# An antibody Fv against a Deinococcus CHRD domain

The target is a CHRD domain-containing protein from Deinococcus, possibly a single domain of it: MQARTLILGVFSLILASCAQQVPAGTSGLFAKLQGSNVVPAVTTDAWGYANATLNGTDLNITGAFYRLSGKATSIELRQAKVGSNGGTVVCTLDIPEASREAKTGSFGKLCTAKDHGIQEDLVKTGNYYITVNTAANPAGEIRGQLGYE

The starting binder is an antibody Fv with a heavy chain (HC) and a light chain (LC): VH: DVQLQESGPSLVKPSQTLSLTCSVTGDSVTSSMFSWIRKFPGNRLEYMGYVFYRGPTYYNPSLKSRISITRDTSKNQYYLDLNSVTTEDTATYYCANSFRDYWGQGTLVTVSA VL: DIVLTQSPATLSVTPGNSVSLSCRASQSVDSALHWYQQKSHESPRLLIKFASELASGIPSRFSGSGSGTDFTLSINSVETEDFGMYFCQQEELTPLTFGGGTKLEIK

Backbone model:
């Protein structure tokens, strides 16, 4: 009964990963946060950005927001592809005390895969986004997908 | 921690292009924006521009037609080209990361005949 | 362009005393105002970001306050290593601009 063993051996070689892995020493993930990325789109002068790095399944996020319509009521990592809204919050990002009442400020958090259910393959394919929510725009004033390029 | 280092010529003749490289080493995980900033004699600082890892490049309007900021992410290098330099471009040139919490050591570039 | 005016241009202080450095913006920069220190022959070092957030590794004797157009960097009990140049920088509107600096020197 040799046929089963040869088939398994061939399939094991096919598990080699894609050539799209991020090289060591390159910049991590990036998101441009803007109103036109919100679903439905929001007209705002606000914008922002986020940096993130993926270490295994831990996602370390830092970023900034500028010229919000009011203070950020929450800043969230959510899972959905571009053009769709995620159902649940994956990770609520921290807003430092200096930025909690400001229209321009910083944010960040280490979102661990153990605590937040982050899936590495979904990060690598752009299926996580950051949204900055305000009272005027509780479903998001500015938004961006985290991506490598 | 992240380390940045500027490299390039220390002397450039007027009308030529000044070309500098910023090499980034160490843990670069917190940086998606890299900036070029210069300090003139007399302690005046100028923000020249920045580039995102993925996304737009920004240039100071005072330099708009002369400046180019580019990147090679496979080498973790960021480049400044400043065309048509004059003696007024003599300055110490710095690169810095997002939030400017890490800076290179700076490189003095003199523009002289 | 947003002009940042720092005062005084030079501040002489005896170590152990406290000082305040002023940065005034020509129009509102909200909280997007950062402070840097630059000692002789060194690169700038970020002290305060977003008006009042102390940067990583900066001693707690440094603090920042203000919003809108008027900002203050405070140093409680100045130490000898604190002498040098101090710059403010705004990030609210392009072009990004720096103040002219305050030199902190020993009295």
């Amino acid at each position: 009964m040799q046929a089963r063993t040869l088939i398994l051996g061939v399939f094991s070689l096919i598990l080699a990963s894609c050539a799209q892995q991020v090289p060591a020493g390159t910049s991590g993930l990036f998101a441009k946060l803007q109103g036109s990325n919100v679903v439905p789109a929001v007209t705002t002068d606000a914008w922002g950005y986020a940096n993130a790095t993926l270490n295994g399944t831990d996602l370390n996020i830092t970023g900034a927001f500028y010229r919000l319509s009011g203070k950020a009521t929450s800043i969230e990592l959510r899972q959905a592809k571009v053009g769709s809204n995620g159902g649940t919050v994956v990770c609520t990002l921290d807003i430092p005390e200096a930025s909690r009442e400001a229209k321009t400020g910083s944010f960040g958090k280490l979102c661990t895969a153990k605590d937040h259910g982050i899936q590495e393959d979904l990060v690598k394919t752009g299926n996580y986004y950051i949204t900055v929510n305000t009272a005027a725009n509780p479903a998001g004033e500015i938004r961006g997908q985290l991506g490598y390029e | 921690d992240v380390q940045l280092q500027e490299s390039g010529p220390s002397l450039v003749k007027p009308s030529q292009t000044l070309s500098l490289t910023c090499s980034v080493t160490g843990d670069s995980v917190t940086s998606s924006m890299f900036s070029w900033i210069r300090k003139f004699p007399g302690n005046r600082l100028e923000y020249m521009g920045y580039v995102f890892y993925r996304g737009p490049t920004y240039y100071n309007p005072s330099l708009k037609s002369r400046i180019s900021i580019t990147r090679d992410t496979s080498k973790n290098q960021y480049y400044l080209d400043l065309n048509s330099v004059t003696t007024e471009d003599t300055a110490t040139y710095y690169c810095a990361n997002s939030f400017r919490d890490y800076w290179g050591q700076g490189t003095l570039v003199t523009v002289s005949a | 362009d947003i002009v940042l005016t720092q005062s005084p241009a030079t501040l002489s202080v005896t170590p152990g005393n406290s000082v305040s450095l002023s940065c005034r913006a020509s129009q509102s920069v909200d909280s997007a105002l950062h402070w840097y220190q630059q000692k002789s022959h060194e690169s700038p070092r970020l002290l305060i970001k977003f008006a009042s957030e102390l940067a990583s590794g900066i001693p707690s004797r440094f603090s920042g306050s203000g919003s809108g157009t008027d900002f203050t960097l405070s140093i409680n009990s100045v130490e000898t290593e604190d002498f040098g140049m101090y710059f403010c920088q705004q990030e609210e509107l392009t072009p990004l601009t720096f103040g002219g600096g305050t030199k902190l020197e020993i009295k």

Residues are numbered sequentially along each chain, without an antibody numbering scheme. All structures and binding effects described here are predicted by computation, and none is measured in a laboratory.

The site consists mostly of β-strands and their neighboring loops. In the starting complex, HC S32 and F52 lie against the region of target F30, Y49 and N51, while HC F99 covers target G63 and A64. The light chain meets target Y66, R67 and the stretch from K103 to S106. Each candidate is made from the baseline, the best design up to that point, and is compared with it.

## CDR-L3 and the first loop of each chain

The first mutation is LC L96Y. The original leucine, in CDR-L3, has no consistent contact with the target. In silico, the candidate outperforms the starting design by a wide margin and becomes the baseline.

The tyrosine only grazes target W47, but the binder settles into a different pose. HC S32 gains a backbone hydrogen bond with target N51, and HC R54 leaves target Y148. The benefit may therefore be indirect, with the larger ring changing how the Fv sits.

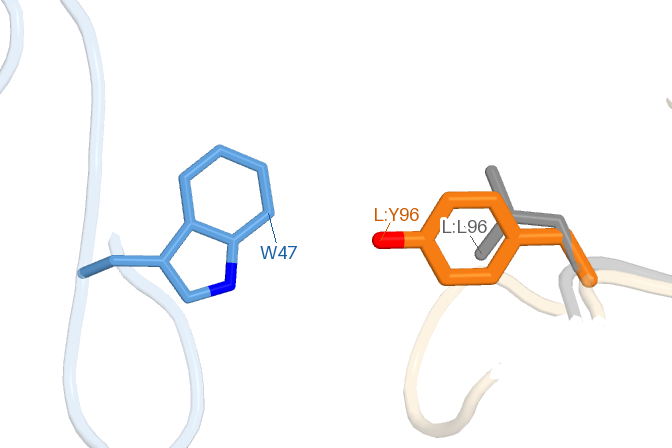
LC L96Y near target W47, with the old binder overlaid on the new pose, the old side chain in gray, the new one in orange and target residues in blue. Here and below, any dashes link polar atoms that lie close in one sampled model; the text goes by what most predictions agree on, which may be fewer bonds.

Next come HC T30V, LC D30S and LC A32M together. HC T30 lightly touches target N51 and T53. LC D30 lies against target A102 and hydrogen-bonds to the backbone of K103 and T104, while LC A32 packs against target T104. This combination underperforms severely in silico and is dropped.

No reliable pose emerges, so the new contacts cannot be read. Serine may be too short to replace the aspartate's hydrogen bonds, or methionine may crowd target T104, but the mutations cannot be judged separately.

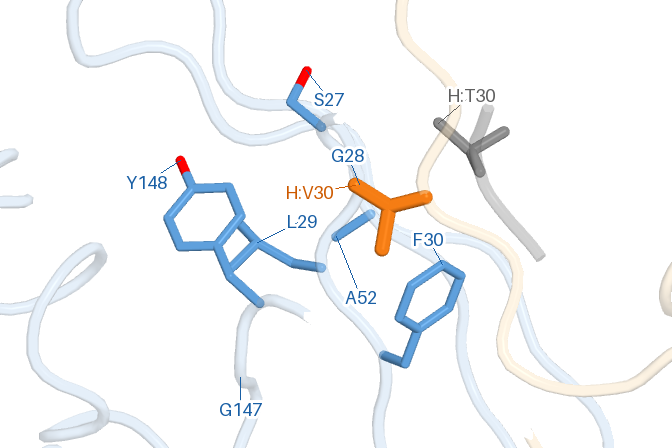
HC T30V overlaid on the baseline pose, with target residues including S27, F30, A52 and Y148.

## The heavy-chain loops around target Y49 and F30

HC S98T adds a methyl group to a CDR-H3 serine that rests against target Y49. The candidate greatly underperforms the baseline in silico.

Threonine keeps no stable target contact, and the pose moves. HC R100 now reaches target N51, but HC S32 loses its packing against target F30 and its backbone hydrogen bond with N51. A plausible reading is that this position has too little room for a branched side chain.

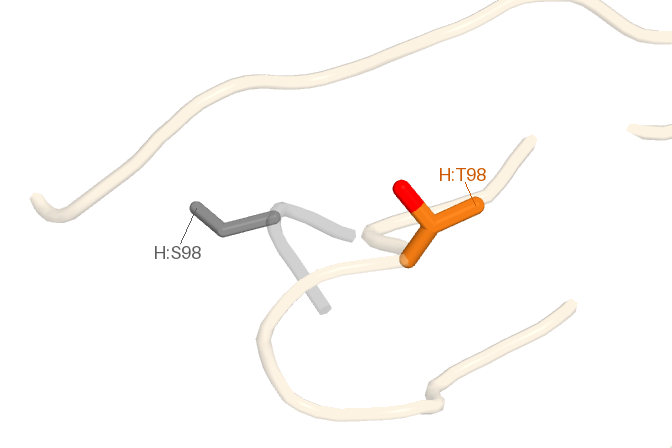
HC S98T with the old binder overlaid on the new pose and no target residue near enough to draw.

In CDR-H2, HC F52 packs against target K32, W47 and Y49, and HC F52W enlarges its ring. In silico this candidate performs about as well as the baseline, so phenylalanine stays.

The pose shifts, and tryptophan retains only the contact with target K32. Extra aromatic surface apparently brings no advantage when it does not settle against the target's rings.

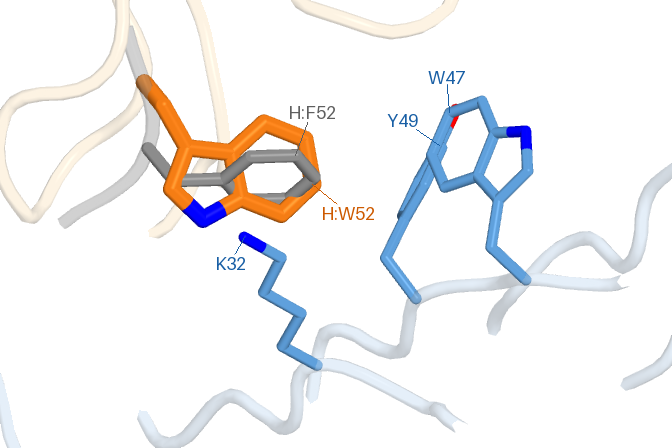
HC F52W beside target K32, W47 and Y49.

Another candidate combines HC S28M, HC Y53I and LC F50Y. HC S28 brushes target G25, HC Y53 packs against target F30 and E149, and LC F50 covers target T104, G105 and S106. Together they underperform by a large margin in silico.

The complex cannot be placed with confidence. Losing the ring at HC 53 could cost packing, and a hydroxyl at LC 50 could be hard to accommodate, but neither explanation is tested alone.

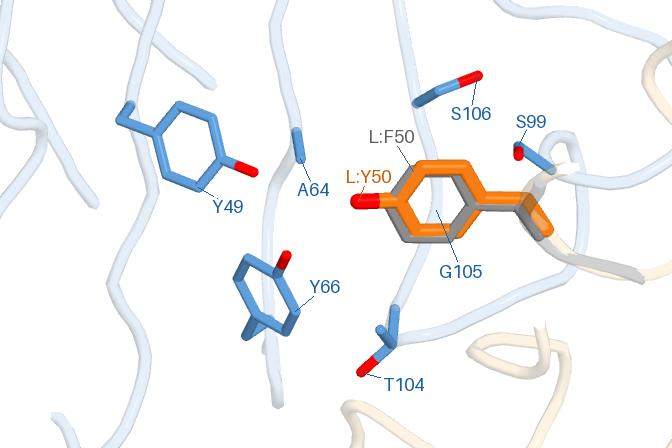
LC F50Y overlaid on the baseline pose, with target residues including A64, Y66, T104, G105 and S106.

HC S32, in CDR-H1, touches target F30 and hydrogen-bonds with target N51 through both backbone and side chain. HC S32N puts an amide there. The mutant underperforms in silico, and serine is retained.

Asparagine still touches target F30, but the pose changes and the hydrogen bonds with N51 disappear. Polarity alone seems insufficient: the short serine probably holds its hydroxyl and backbone at the distance these bonds need.

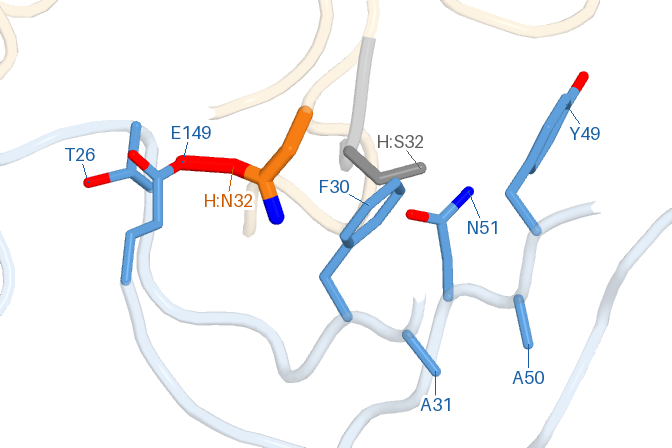
HC S32N among target residues including F30, Y49, A50 and N51.

HC F99S replaces a CDR-H3 ring that lies over target Y49, G63 and A64. In silico, the serine version underperforms the baseline.

Serine makes no lasting contact, and the binder shifts. Glycine and alanine leave a shallow patch on a strand, which a broad hydrophobic ring can cover. Serine is probably too small and polar to do so.

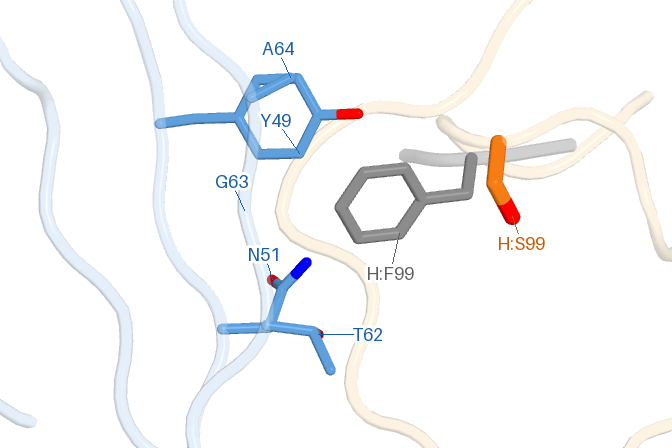
HC F99S with target Y49, N51, T62, G63 and A64.

HC S32E returns to the serine that contacts target F30 and hydrogen-bonds with N51, this time introducing a charge. The candidate underperforms heavily in silico.

There is no trustworthy pose to inspect. Taken with the asparagine result, this suggests a tight site that resists longer side chains, and partly burying a carboxylate may add a further penalty.

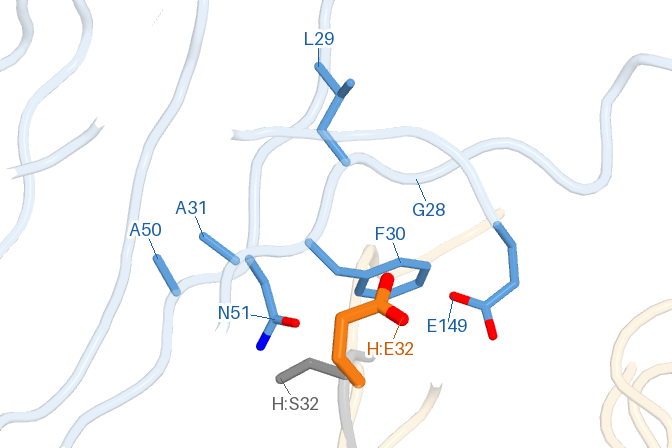
HC S32E overlaid on the baseline pose, with target residues including F30, A31, N51 and E149.

HC F52M exchanges the ring against target K32, W47 and Y49 for a flexible, sulfur-containing chain. It outperforms the baseline in silico and is carried forward.

Methionine packs against target W47 and Y49, while HC F99 loses its contact with Y49. The advantage thus does not seem to come from added contacts. Methionine may simply conform to these aromatic residues more easily than a rigid phenylalanine or tryptophan.

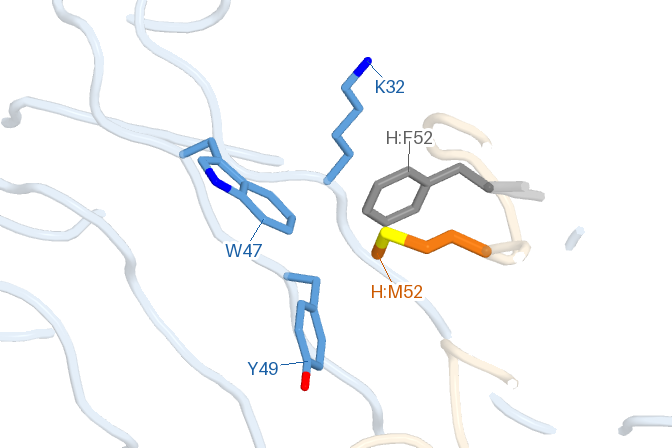
HC F52M beside target K32, W47 and Y49.

## Target Y66 and the surroundings of CDR-H2

LC E91, in CDR-L3, both packs against target Y66 and hydrogen-bonds to it. LC E91D shortens the side chain by a methylene group. In silico the candidate outperforms the baseline and replaces it.

Aspartate preserves both interactions. In addition, LC F50 now packs against target Y66, and LC D30 against target T104. The shorter acid may let the light chain sit closer while still accepting a hydrogen bond from the tyrosine hydroxyl.

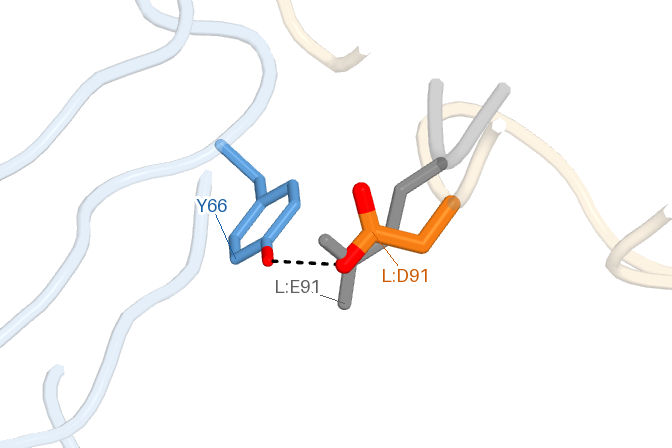
LC E91D beside target Y66.

HC Y53 now rests against target T26, F30 and E149, and HC Y53D substitutes a small acid. This candidate underperforms in silico and is set aside.

Aspartate has no persistent contact. The shifted pose gains hydrogen bonds from HC T73 to target E149 and from the HC S98 backbone to target Y49, evidently without compensating. Lost ring packing is a likely cause, consistent with the earlier combination containing isoleucine here, and repulsion from target E149 may contribute.

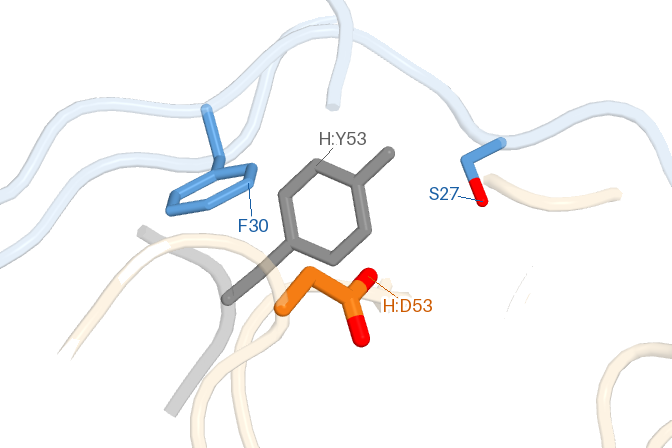
HC Y53D near target S27 and F30, with the old binder overlaid on the new pose.

HC P56E places an acid where a CDR-H2 proline packs against target K32. The result is roughly a tie in silico, and the baseline is unchanged.

Glutamate forms a salt bridge with the lysine. The pose shifts, bringing HC M33 against target W47 and HC M52 against target K32. An exposed salt bridge competes with water, and replacing proline loosens a loop, so gains and costs may cancel.

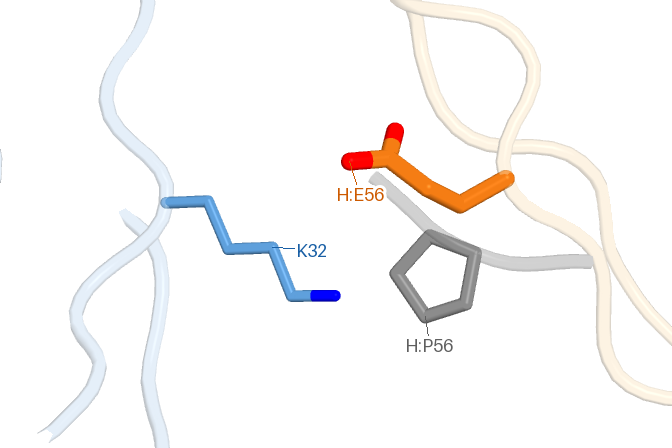
HC P56E near target K32, with the old binder overlaid on the new pose.

## CDR-L1, CDR-H1 and CDR-H2

LC S31 makes only glancing contact with target A98, A102 and T104. LC S31Y gives this CDR-L1 position a large ring. It neither outperforms nor underperforms in silico, and is not adopted.

Tyrosine packs against target A102 and HC M33 meets target W47, but LC D30 loses its packing against target T104. This edge of the interface appears to accept bulk without rewarding it.

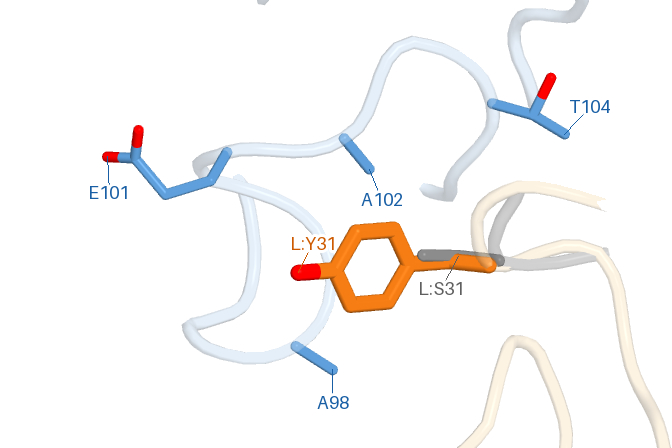
LC S31Y with target A98, E101, A102 and T104.

HC F34L alters a CDR-H1 residue with no regular target contact. In silico, the candidate is about level with the baseline, which keeps its phenylalanine.

Leucine also stays clear of the target, although HC Y53 gains a hydrogen bond to the backbone of target Y148. Either hydrophobic residue presumably supports the loop adequately.

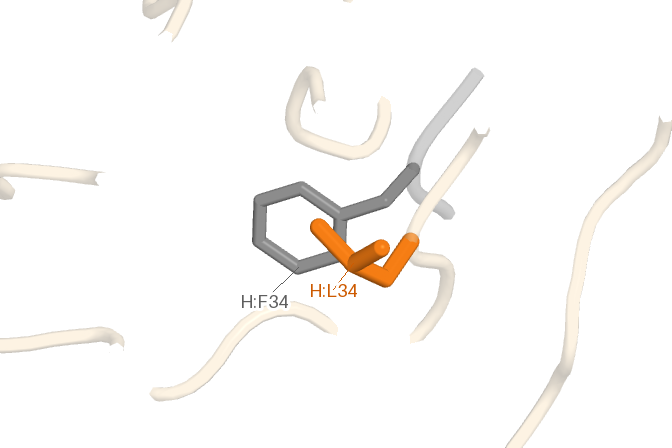
HC F34L, with no target residue near enough to draw.

HC P56E is now combined with LC S31A and LC A32G. In the baseline, HC P56 packs against target K32, LC S31 skims target A98, A102 and T104, and LC A32 packs against target T104. The combination outperforms in silico, and all three mutations enter the baseline.

HC E56 packs against target K32 and forms the salt bridge, while HC M33 and M52 again gain contacts with target W47 and K32, respectively. LC A31 grazes target A102 and T104, and LC G32 only brushes T104. Because HC P56E alone makes no clear difference, the improvement seems to need at least one LC mutation, perhaps acting with it. Smaller side chains could ease the fit around target T104, but individual credit cannot be assigned.

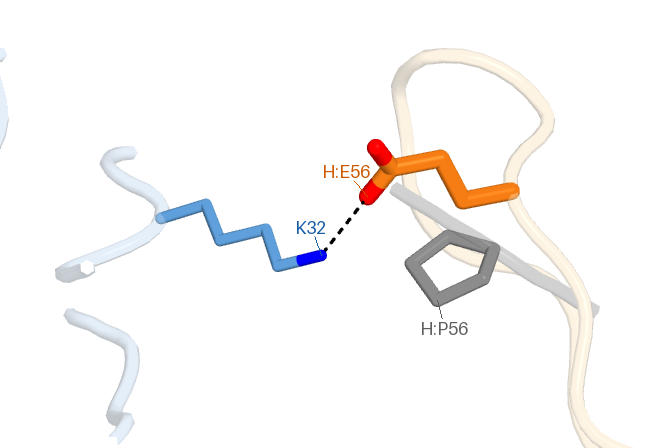
HC P56E beside target K32.

## The light chain against target Y66 and T104

LC D91Q turns the aspartate that packs against and hydrogen-bonds to target Y66 into a longer, neutral amide. Compared with the baseline, it underperforms in silico.

Glutamine loses the hydrogen bond and scarcely reaches the tyrosine. As the pose shifts, HC S32 gains a hydrogen bond to the backbone of target A50 but leaves F30, and LC F50 leaves target A64. Both acids tried here keep the bond to target Y66, which suggests that a carboxylate matters, with the shorter one fitting best.

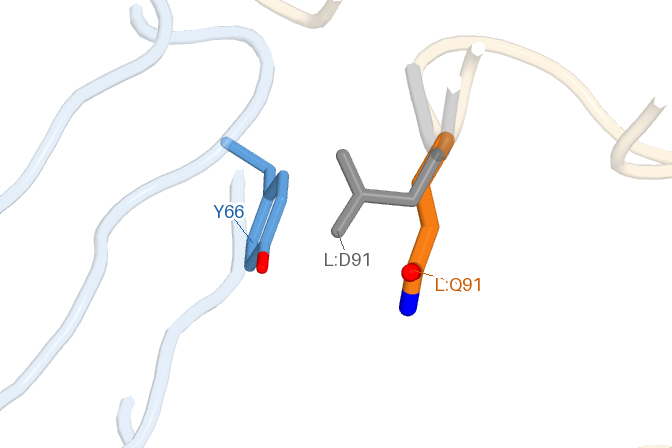
LC D91Q beside target Y66.

HC Y50W, LC F50G and LC E92R are introduced together. HC Y50 lightly touches target W47, and LC F50 spans target A64, Y66 and T104 through S106. LC E92 lies against target R67 and hydrogen-bonds to T104. In silico the candidate underperforms drastically, leaving the baseline in place.

No dependable pose is found. Glycine removes a broadly contacting ring, arginine puts a positive charge near target R67, and tryptophan adds bulk. Any of these could be responsible.

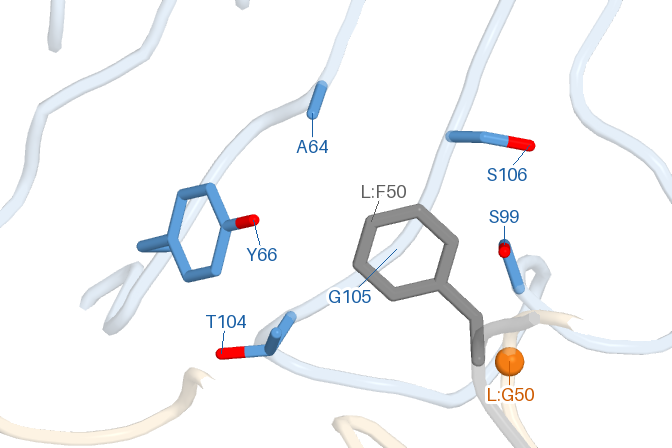
LC F50G overlaid on the baseline pose, with target residues including A64, Y66, T104, G105 and S106.

## The resulting design

The best design carries HC F52M and P56E with LC S31A, A32G, E91D and L96Y. It outperforms the starting Fv by a wide margin in silico, and its interface is predicted with confidence.

Its sequence is: VH: DVQLQESGPSLVKPSQTLSLTCSVTGDSVTSSMFSWIRKFPGNRLEYMGYVMYRGETYYNPSLKSRISITRDTSKNQYYLDLNSVTTEDTATYYCANSFRDYWGQGTLVTVSA VL: DIVLTQSPATLSVTPGNSVSLSCRASQSVDAGLHWYQQKSHESPRLLIKFASELASGIPSRFSGSGSGTDFTLSINSVETEDFGMYFCQQDELTPYTFGGGTKLEIK

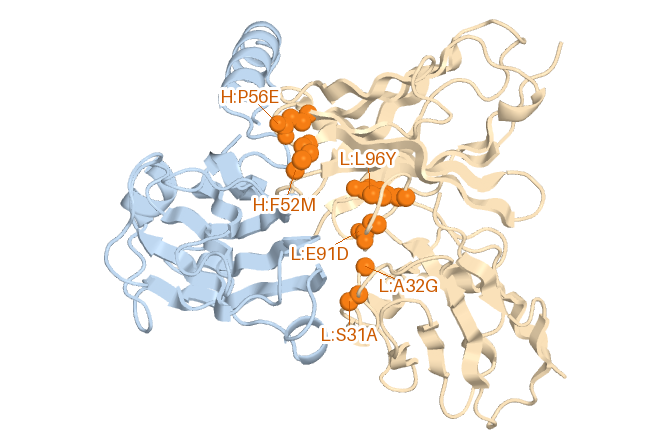
The whole final complex, with the target in pale blue, the binder in pale orange and side chains that differ from the start as orange spheres.

## What the predictions favor against this target

On the heavy-chain side, the predictions favor small serines at HC 32, for hydrogen bonding with target N51, and at HC 98, against target Y49. They favor aromatic rings at HC 53, beside target F30 and E149, and at HC 99, over target Y49 and G63. Flexible methionine is preferred at HC 52, near target K32 and W47. Glutamate at HC 56 pairs with target K32, but helps only in the combination with small residues at LC 31 and 32.

On the light-chain side, the predictions favor a short acid at LC 91 for target Y66, and tyrosine at LC 96, apparently for its influence on the pose. LC F50 covers target A64, Y66 and T104 through S106, while LC D30 and E92 supply hydrogen bonds around target T104. These residues look worth preserving, although each is changed only alongside other mutations.

The changes to avoid are enlarging the closely fitted serines, replacing the contacting rings at HC 53 and 99 with small polar residues, and exchanging the acid at LC 91 for glutamine. Added bulk or a new salt bridge does not by itself improve predicted binding, which seems to depend more on how closely both chains fit the target's strands.